# Designing a minibinder against a DUF523 domain protein

A methionine on one of the target's helices sits at the heart of this site, among leucines and prolines, with charged side chains all around. The target is a DUF523 domain-containing protein from Bacillota, possibly just one domain of it. Every structure and outcome here is a computed prediction, unverified by experiment.

Target sequence: MRSKKIILTSHCILNQNSVVESLARAKGAFGFVKDLVESGVGIIQLPCPEFRFLGITRKPMEKADYDNPEYRKLCQKLFMPVLEDLLVYIENGYEFCGIIGINQSPTCSISGNRGVFMEEIFKLLSSKGIEPKYFEVPEDYNDEKDSAKLFDKIKNTLGL

Starting binder: QRRDFKYSDDPAFFSAFTDDFFDGMREVRAANPGQSRAYYSQVAFDSFDEIYDDFYDEYYANQ

Predicted complex (target, then binder):
């Protein structure tokens, strides 16, 4: 029996191999992803615009380094297939529970100084009348120590 | 000289562009019946930059 619940996650939440190596916090997926799968929510992994734009050998950068029209249009282009599918789910009565991002990320942060990809995503969603709930993996998150506690917060925030 | 990157952060542009993009995708699907869903989506996404730039020029030419 399908849950009919959907979340979006930043790419690196399911794939820490895509981040700048010095910033990786897990071997592969974050530990709480196991709990997401067990909860029965459908997980849609966002593409990583940083990886698409600069590749595997990129250095850590700031939001200002990504804040240009070329990168912003790439972000829109990468999100359009996701938006197409998301609209189909919503039109068919599925619950869009929200987005999981990365606090303080130049691309994927949501609160505070919002990352460039999330700025484009939220503008595109707003253009369709969608204002999602969201959660952010904290900047000081330790995957070995905090995984279970983080899942509890995600579940409560997004109504999983 | 150098490549220009057309971009708008105007909310009215976002709404108008997303409507135009999905209308164009519907037209491609209607013209290509019997193809996979991946085919229809791929055609639109391969053309994204062209669709965006053409829409941008038309949108601002009417100002």

The 63-residue binder meets the target with a leading loop and two helices, and its F21, F22, F45 and F48 surround that methionine, M80. Each round mutates the baseline, the best design so far. Mutated positions are always the binder's, and the residues they contact are the target's.

## The two helices and the leading loop

Problem: T18 hydrogen-bonds to S127, and F45 rests on M80 and P81. Do T to N at position 18 and F to I at position 45 strengthen the predicted hold on the target?

Solution: No, predicted binding gets much weaker. No reliable pose emerges, so the contacts cannot explain why. Isoleucine may cover too little of the surface the ring covered.

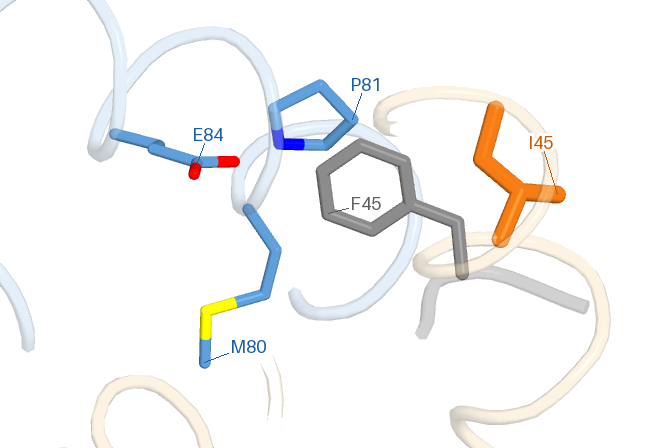
F to I at position 45 near target M80, P81 and E84, with the old side chain gray, the new one orange and target residues blue. Each close-up shows one of several predicted models, with close polar atoms joined by dashes; the description keeps to bonds found in a majority of the models.

Problem: F14 lies against Q76, K123 and L124, D19 forms a salt bridge with K128, and F45 touches M80 and P81. Is a variant with F to W at position 14, D to N at position 19 and F to A at position 45 predicted to strengthen or weaken binding?

Solution: It is predicted to weaken it greatly, again with no dependable pose. Added bulk, a lost charge and a lost ring are all plausible causes.

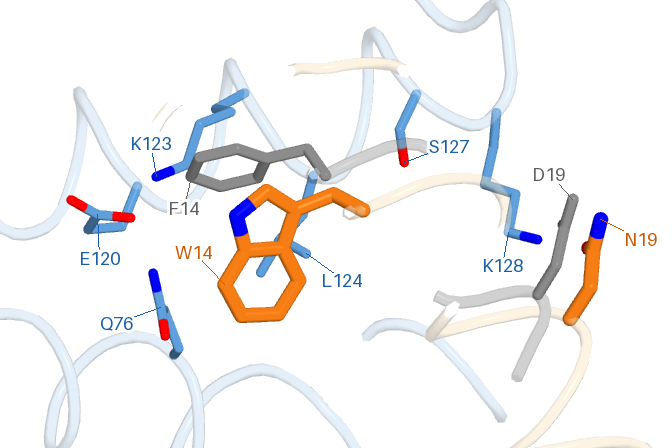
F to W at position 14 and D to N at position 19, near target Q76, E120, K123, L124, S127 and K128.

Problem: F5 touches P69 and E70, D19 pairs with K128, and F22 nestles among M80, L83, E84, L87 and K128. How would F to K at position 5, D to Y at position 19 and F to R at position 22 change the modelled interaction?

Solution: They would weaken it. K5 only grazes P69, and Y19 only grazes K128. R22 touches L87 and forms salt bridges with E84 and E91, but brings its positive charge near K128. The new pairs probably cannot repay the lost nonpolar packing.

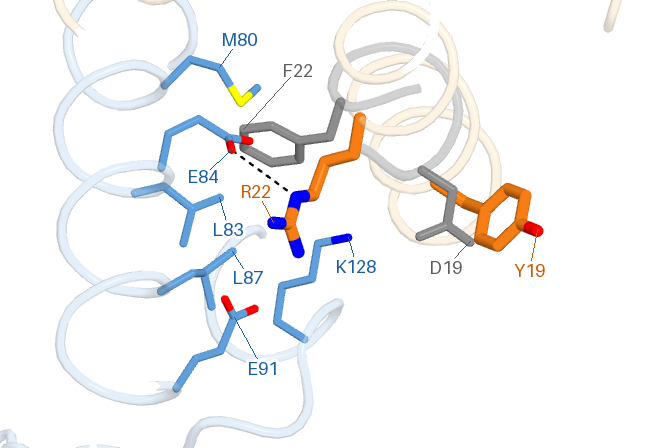
F to R at position 22 and D to Y at position 19, near target M80, L83, E84, L87, E91 and K128.

Problem: Y7 lies against P69, R72 and K73 and hydrogen-bonds to E120. F14 touches Q76, K123 and L124, while D20 has no steady partner. Is predicted binding worse or better with Y to L at position 7, F to L at position 14 and D to H at position 20?

Solution: Better, and this becomes the baseline. L7 gives up E120, L14 gives up Q76, and H20 stays free. The binder's D9 gains a salt bridge with K123, despite approaching the like-charged E120. The smaller leucines may let the loop settle differently, though no mutation can be credited alone.

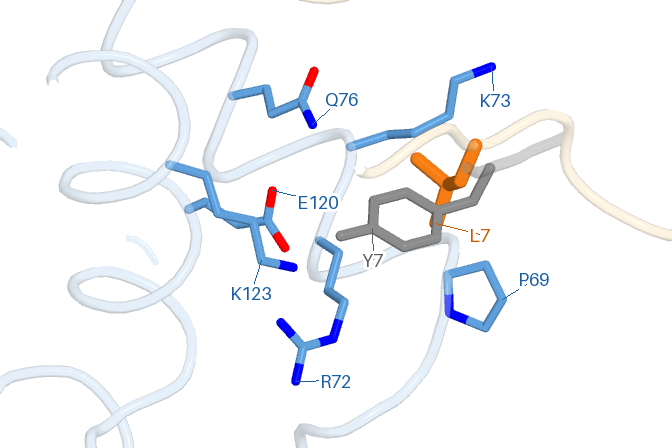
Y to L at position 7, near target P69, R72, K73, Q76, E120 and K123.

## Lysines and the surface around M80

Problem: D19 pairs with K128, and D49 with K77. Do D to V at position 19 and D to Y at position 49 leave predicted binding better or worse than the baseline's?

Solution: Worse. V19 hardly reaches K128, and Y49 leans on K73 and K77. Neither can offset a lysine's charge, so the lost salt bridges are the likely cause.

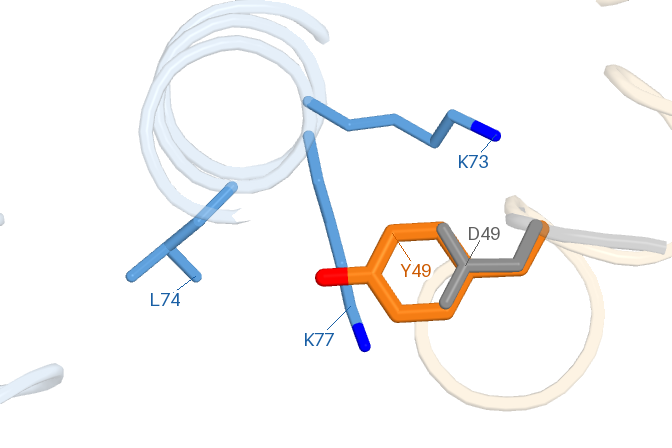
D to Y at position 49, near target K73, L74 and K77.

Problem: S15 touches S127 and makes a backbone hydrogen bond to K128. F21 rests on M80, and F45 now on L74, K77 and L78. Do S to D at position 15, F to L at position 21 and F to Q at position 45 strengthen the predicted hold?

Solution: No, it gets weaker. D15 adds a salt bridge with K128 and L21 still reaches M80, but Q45 keeps only K77. A polar amide seems a poor cover for the target's leucines.

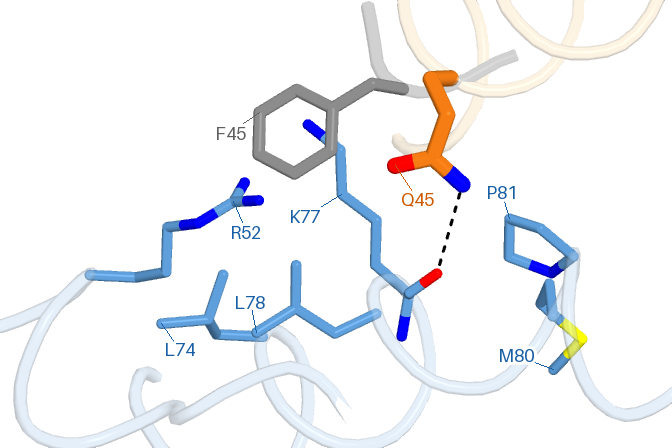
F to Q at position 45, near target R52, L74, K77, L78, M80 and P81.

Problem: F5 touches P69 and E70, F22 touches M80, L83, E84 and L87, and D49 pairs with K77. Is a variant with F to R at position 5, F to Y at position 22 and D to K at position 49 predicted to strengthen or weaken binding?

Solution: It is predicted to weaken it sharply. R5 keeps only P69. Y22 hydrogen-bonds to the backbone of M80 and E84 but leaves L83 and L87. K49 merely brushes K73, and reversing the charge beside target lysines is probably costly.

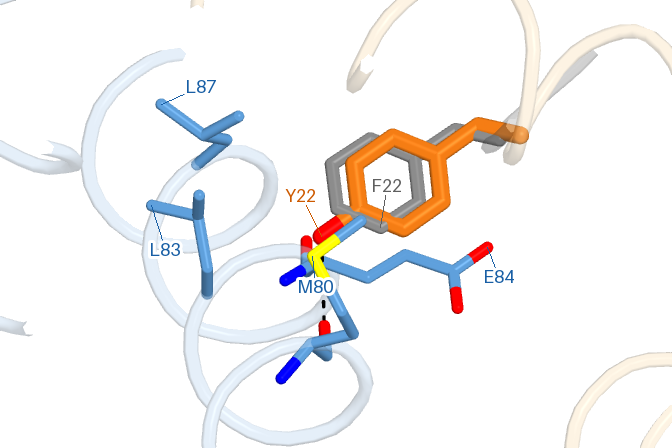
F to Y at position 22, near target M80, L83, E84 and L87.

## The K123 side and the second helix

Problem: D9 pairs with K123 near E120, and L14 lies against K123 and L124. How would D to Q at position 9 and L to Y at position 14 change the modelled interaction?

Solution: They would weaken it greatly. Q9 trades the salt bridge for a hydrogen bond. Y14 keeps its neighbors and hydrogen-bonds to E120, but the binder's K6 and S15 lose their backbone hydrogen bonds. The larger ring may shift the fit.

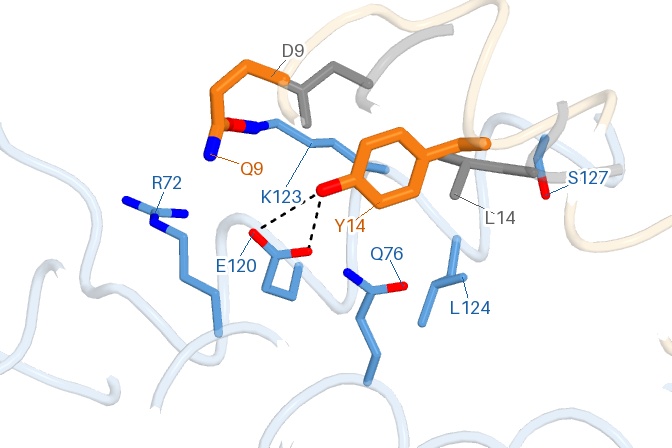
L to Y at position 14 and D to Q at position 9, near target R72, Q76, E120, K123, L124 and S127.

Problem: R37 forms a salt bridge with D85, and A44 has no steady contact. Is predicted binding worse or better with R to K at position 37 and A to S at position 44?

Solution: Better, and both mutations join the baseline. K37 has no steady partner in this model, and S44 just brushes M80 and P81. The contacts do not explain the gain.

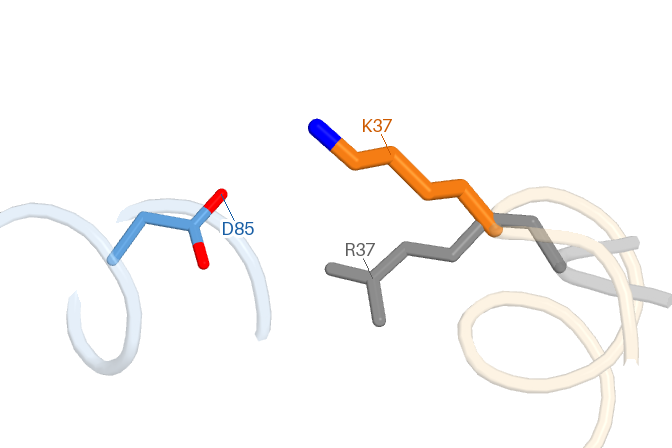
R to K at position 37, near target D85.

Problem: L14 touches K123 and L124, and F45 spans R52, L74, K77 and L78. Do L to G at position 14 and F to Q at position 45 leave predicted binding better or worse than the baseline's?

Solution: Far worse. G14 only skims S127, Q45 holds just K77, with a hydrogen bond to its backbone, and the loop's contacts rearrange. Both mutations remove nonpolar surface, and glycine may also loosen the helix.

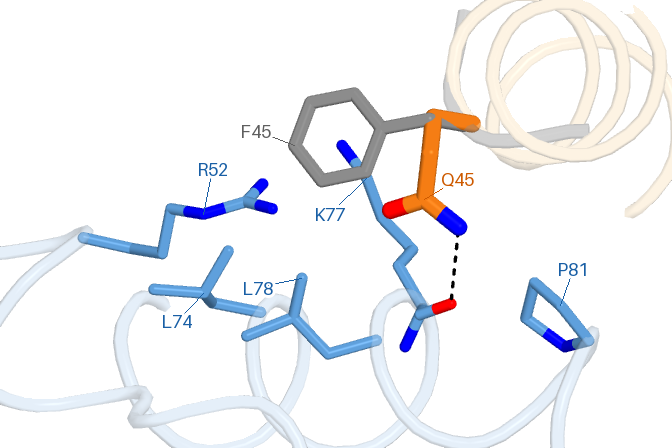
F to Q at position 45, near target R52, L74, K77, L78 and P81.

Problem: S44 brushes M80 and P81, and F48 lies across Q76, K77 and M80. Do S to V at position 44 and F to E at position 48 strengthen the predicted hold?

Solution: No, it gets much weaker. V44 has no steady contact, E48 scarcely meets K73 and Q76, and the binder's F45 loses R52 and L74. Glutamate probably cannot replace a flat ring over methionine, even with lysines nearby.

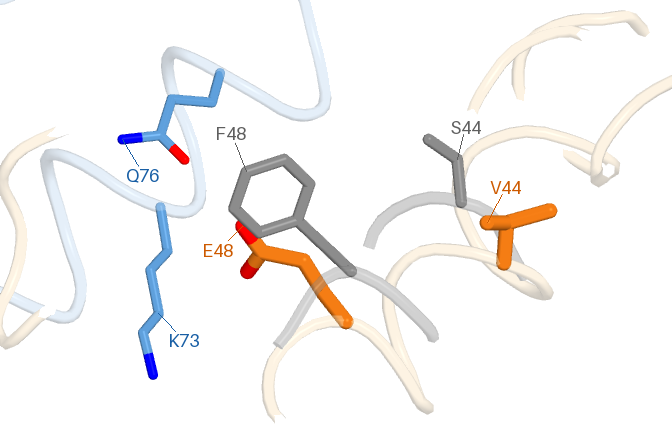
F to E at position 48 and S to V at position 44, near target K73 and Q76, with the old binder laid onto the new pose.

## The first helix and its neighbors

Problem: F21 rests on M80, and M25 lightly touches E84. Is a variant with F to L at position 21 and M to P at position 25 predicted to strengthen or weaken binding?

Solution: It is predicted to weaken it. L21 keeps M80, P25 has no steady contact, and the binder's R29 loses its salt bridge with E84, although helix 2 gains contacts. Proline lacks the backbone NH a helix needs and may distort this one.

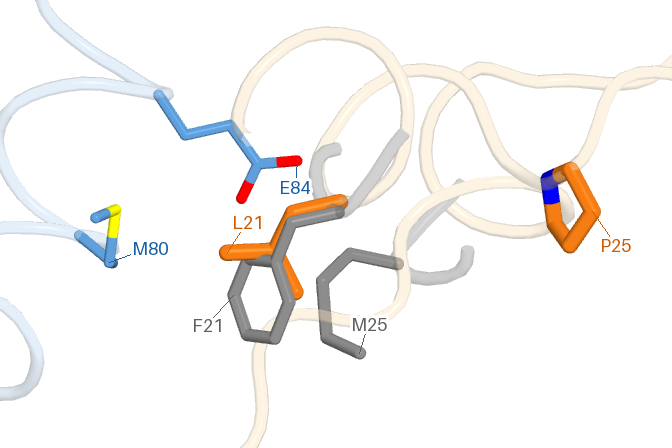
F to L at position 21 and M to P at position 25, near target M80 and E84.

Problem: S15 contacts S127 and K128, and F22 sits among M80, L83, E84 and L87. How would S to Y at position 15 and F to R at position 22 change the modelled interaction?

Solution: They would weaken it. Y15 lies against S127 and K128 without the backbone hydrogen bond. R22 keeps L87 and pairs with E91 but abandons M80, L83 and E84. Again, charge seems a poor substitute for this ring.

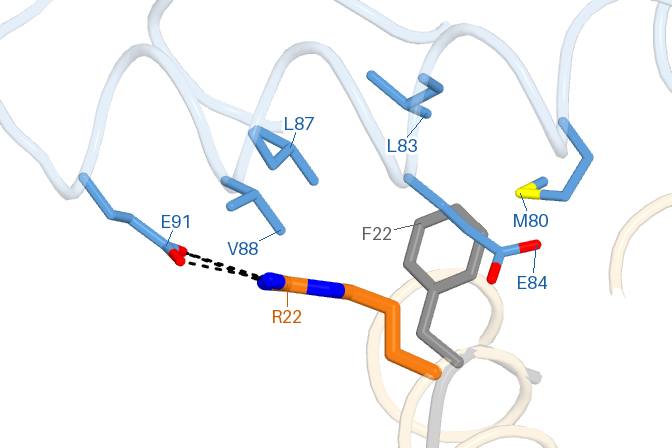
F to R at position 22, near target M80, L83, E84, L87, V88 and E91.

Problem: F17 grazes M80, F22 touches M80, L83, E84 and L87, and F48 covers Q76, K77 and M80. Is predicted binding worse or better with F to L at position 17, F to Y at position 22 and F to H at position 48?

Solution: Worse. L17 loses contact, and H48 keeps only K77. Y22 retains its neighbors and adds hydrogen bonds to the backbone of M80 and E84. Thinner cover over M80 is a likely cause.

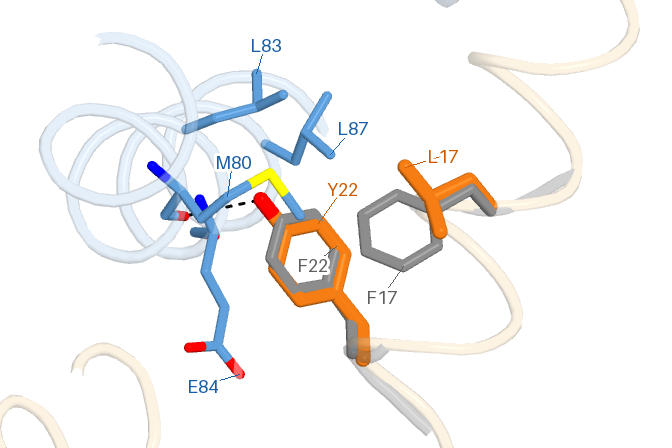
F to Y at position 22 and F to L at position 17, near target M80, L83, E84 and L87.

Problem: T18 touches M80 and hydrogen-bonds to K128, while S41 skims P81. Do T to I at position 18 and S to D at position 41 leave predicted binding better or worse than the baseline's?

Solution: Better, and both are carried forward. I18 settles against L83, L124 and K128, and D41 sits more firmly on P81. Isoleucine plausibly suits the leucines better than a polar side chain does, though D41 may share the credit.

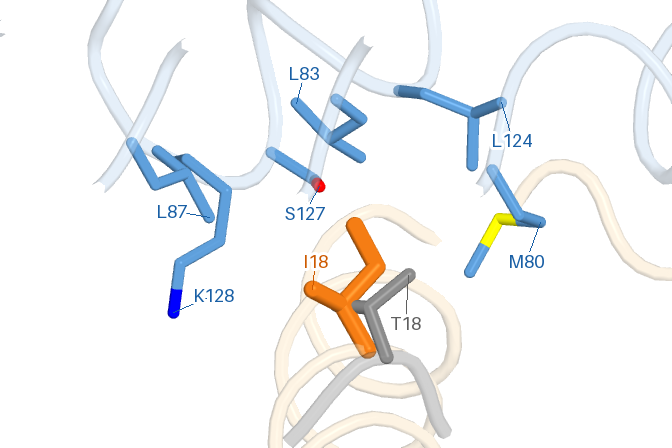
T to I at position 18, near target M80, L83, L87, L124, S127 and K128.

Problem: L7 touches P69 and K73, and F48 covers Q76, K77 and M80. Do L to D at position 7 and F to Y at position 48 strengthen the predicted hold?

Solution: No, it stays roughly where it was, and the baseline stands. D7 only brushes Q76, and the binder's D53 loses its salt bridge with K73. Y48 keeps the ring's contacts and hydrogen-bonds to Q76, so gains and losses may cancel.

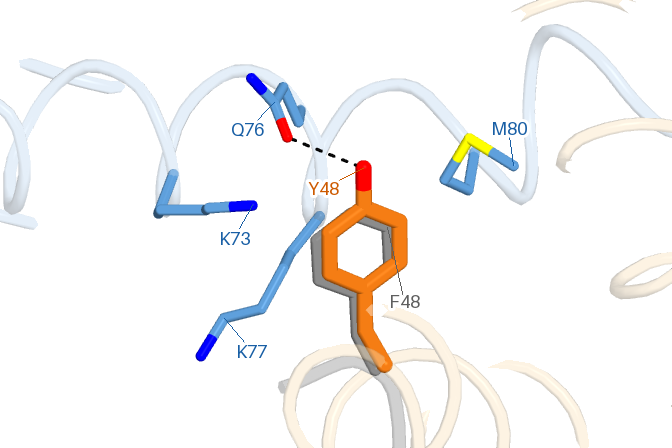
F to Y at position 48, near target K73, Q76, K77 and M80.

## The whole interface

The best design overall is predicted to bind far better than the start. It carries L7, L14, H20, K37, S44, I18 and D41, and in its model K37 does pair with D85.

Final binder: QRRDFKLSDDPAFLSAFIDHFFDGMREVRAANPGQSKAYYDQVSFDSFDEIYDDFYDEYYANQ

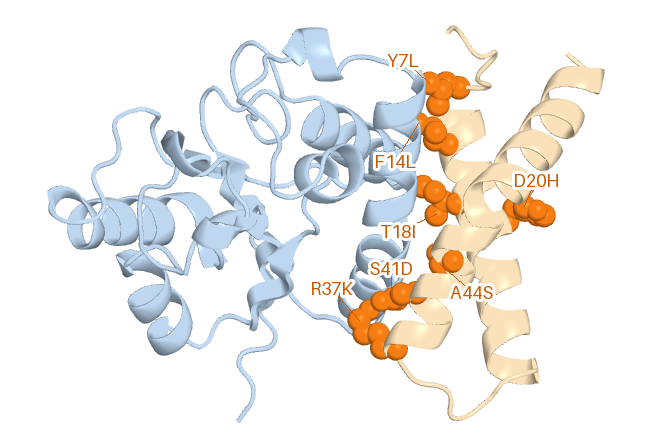
The final complex, with the target pale blue, the binder pale orange and side chains that differ from the start as orange spheres.

Mutations always come in groups here, so each preference is an inference. The predictions favor a core of phenylalanines: binder F21 on M80, F22 between M80, L83 and L87, F45 over L74, K77 and L78, and F48 across Q76, K77 and M80. Tyrosine appears tolerable at position 48. They also favor medium-sized aliphatic side chains on helix 1, with L14 against K123 and I18 against L83 and L124, and they keep the loop's F5 on P69.

Around that core, they favor complementary charges: binder D9, D19, D49 and D53 facing target K123, K128, K77 and K73, and binder R29 facing E84. They disfavor removing those acids, placing proline within helix 1, putting glycine or a large ring at position 14, and trading core phenylalanines for smaller or charged side chains, even when a new salt bridge or hydrogen bond appears.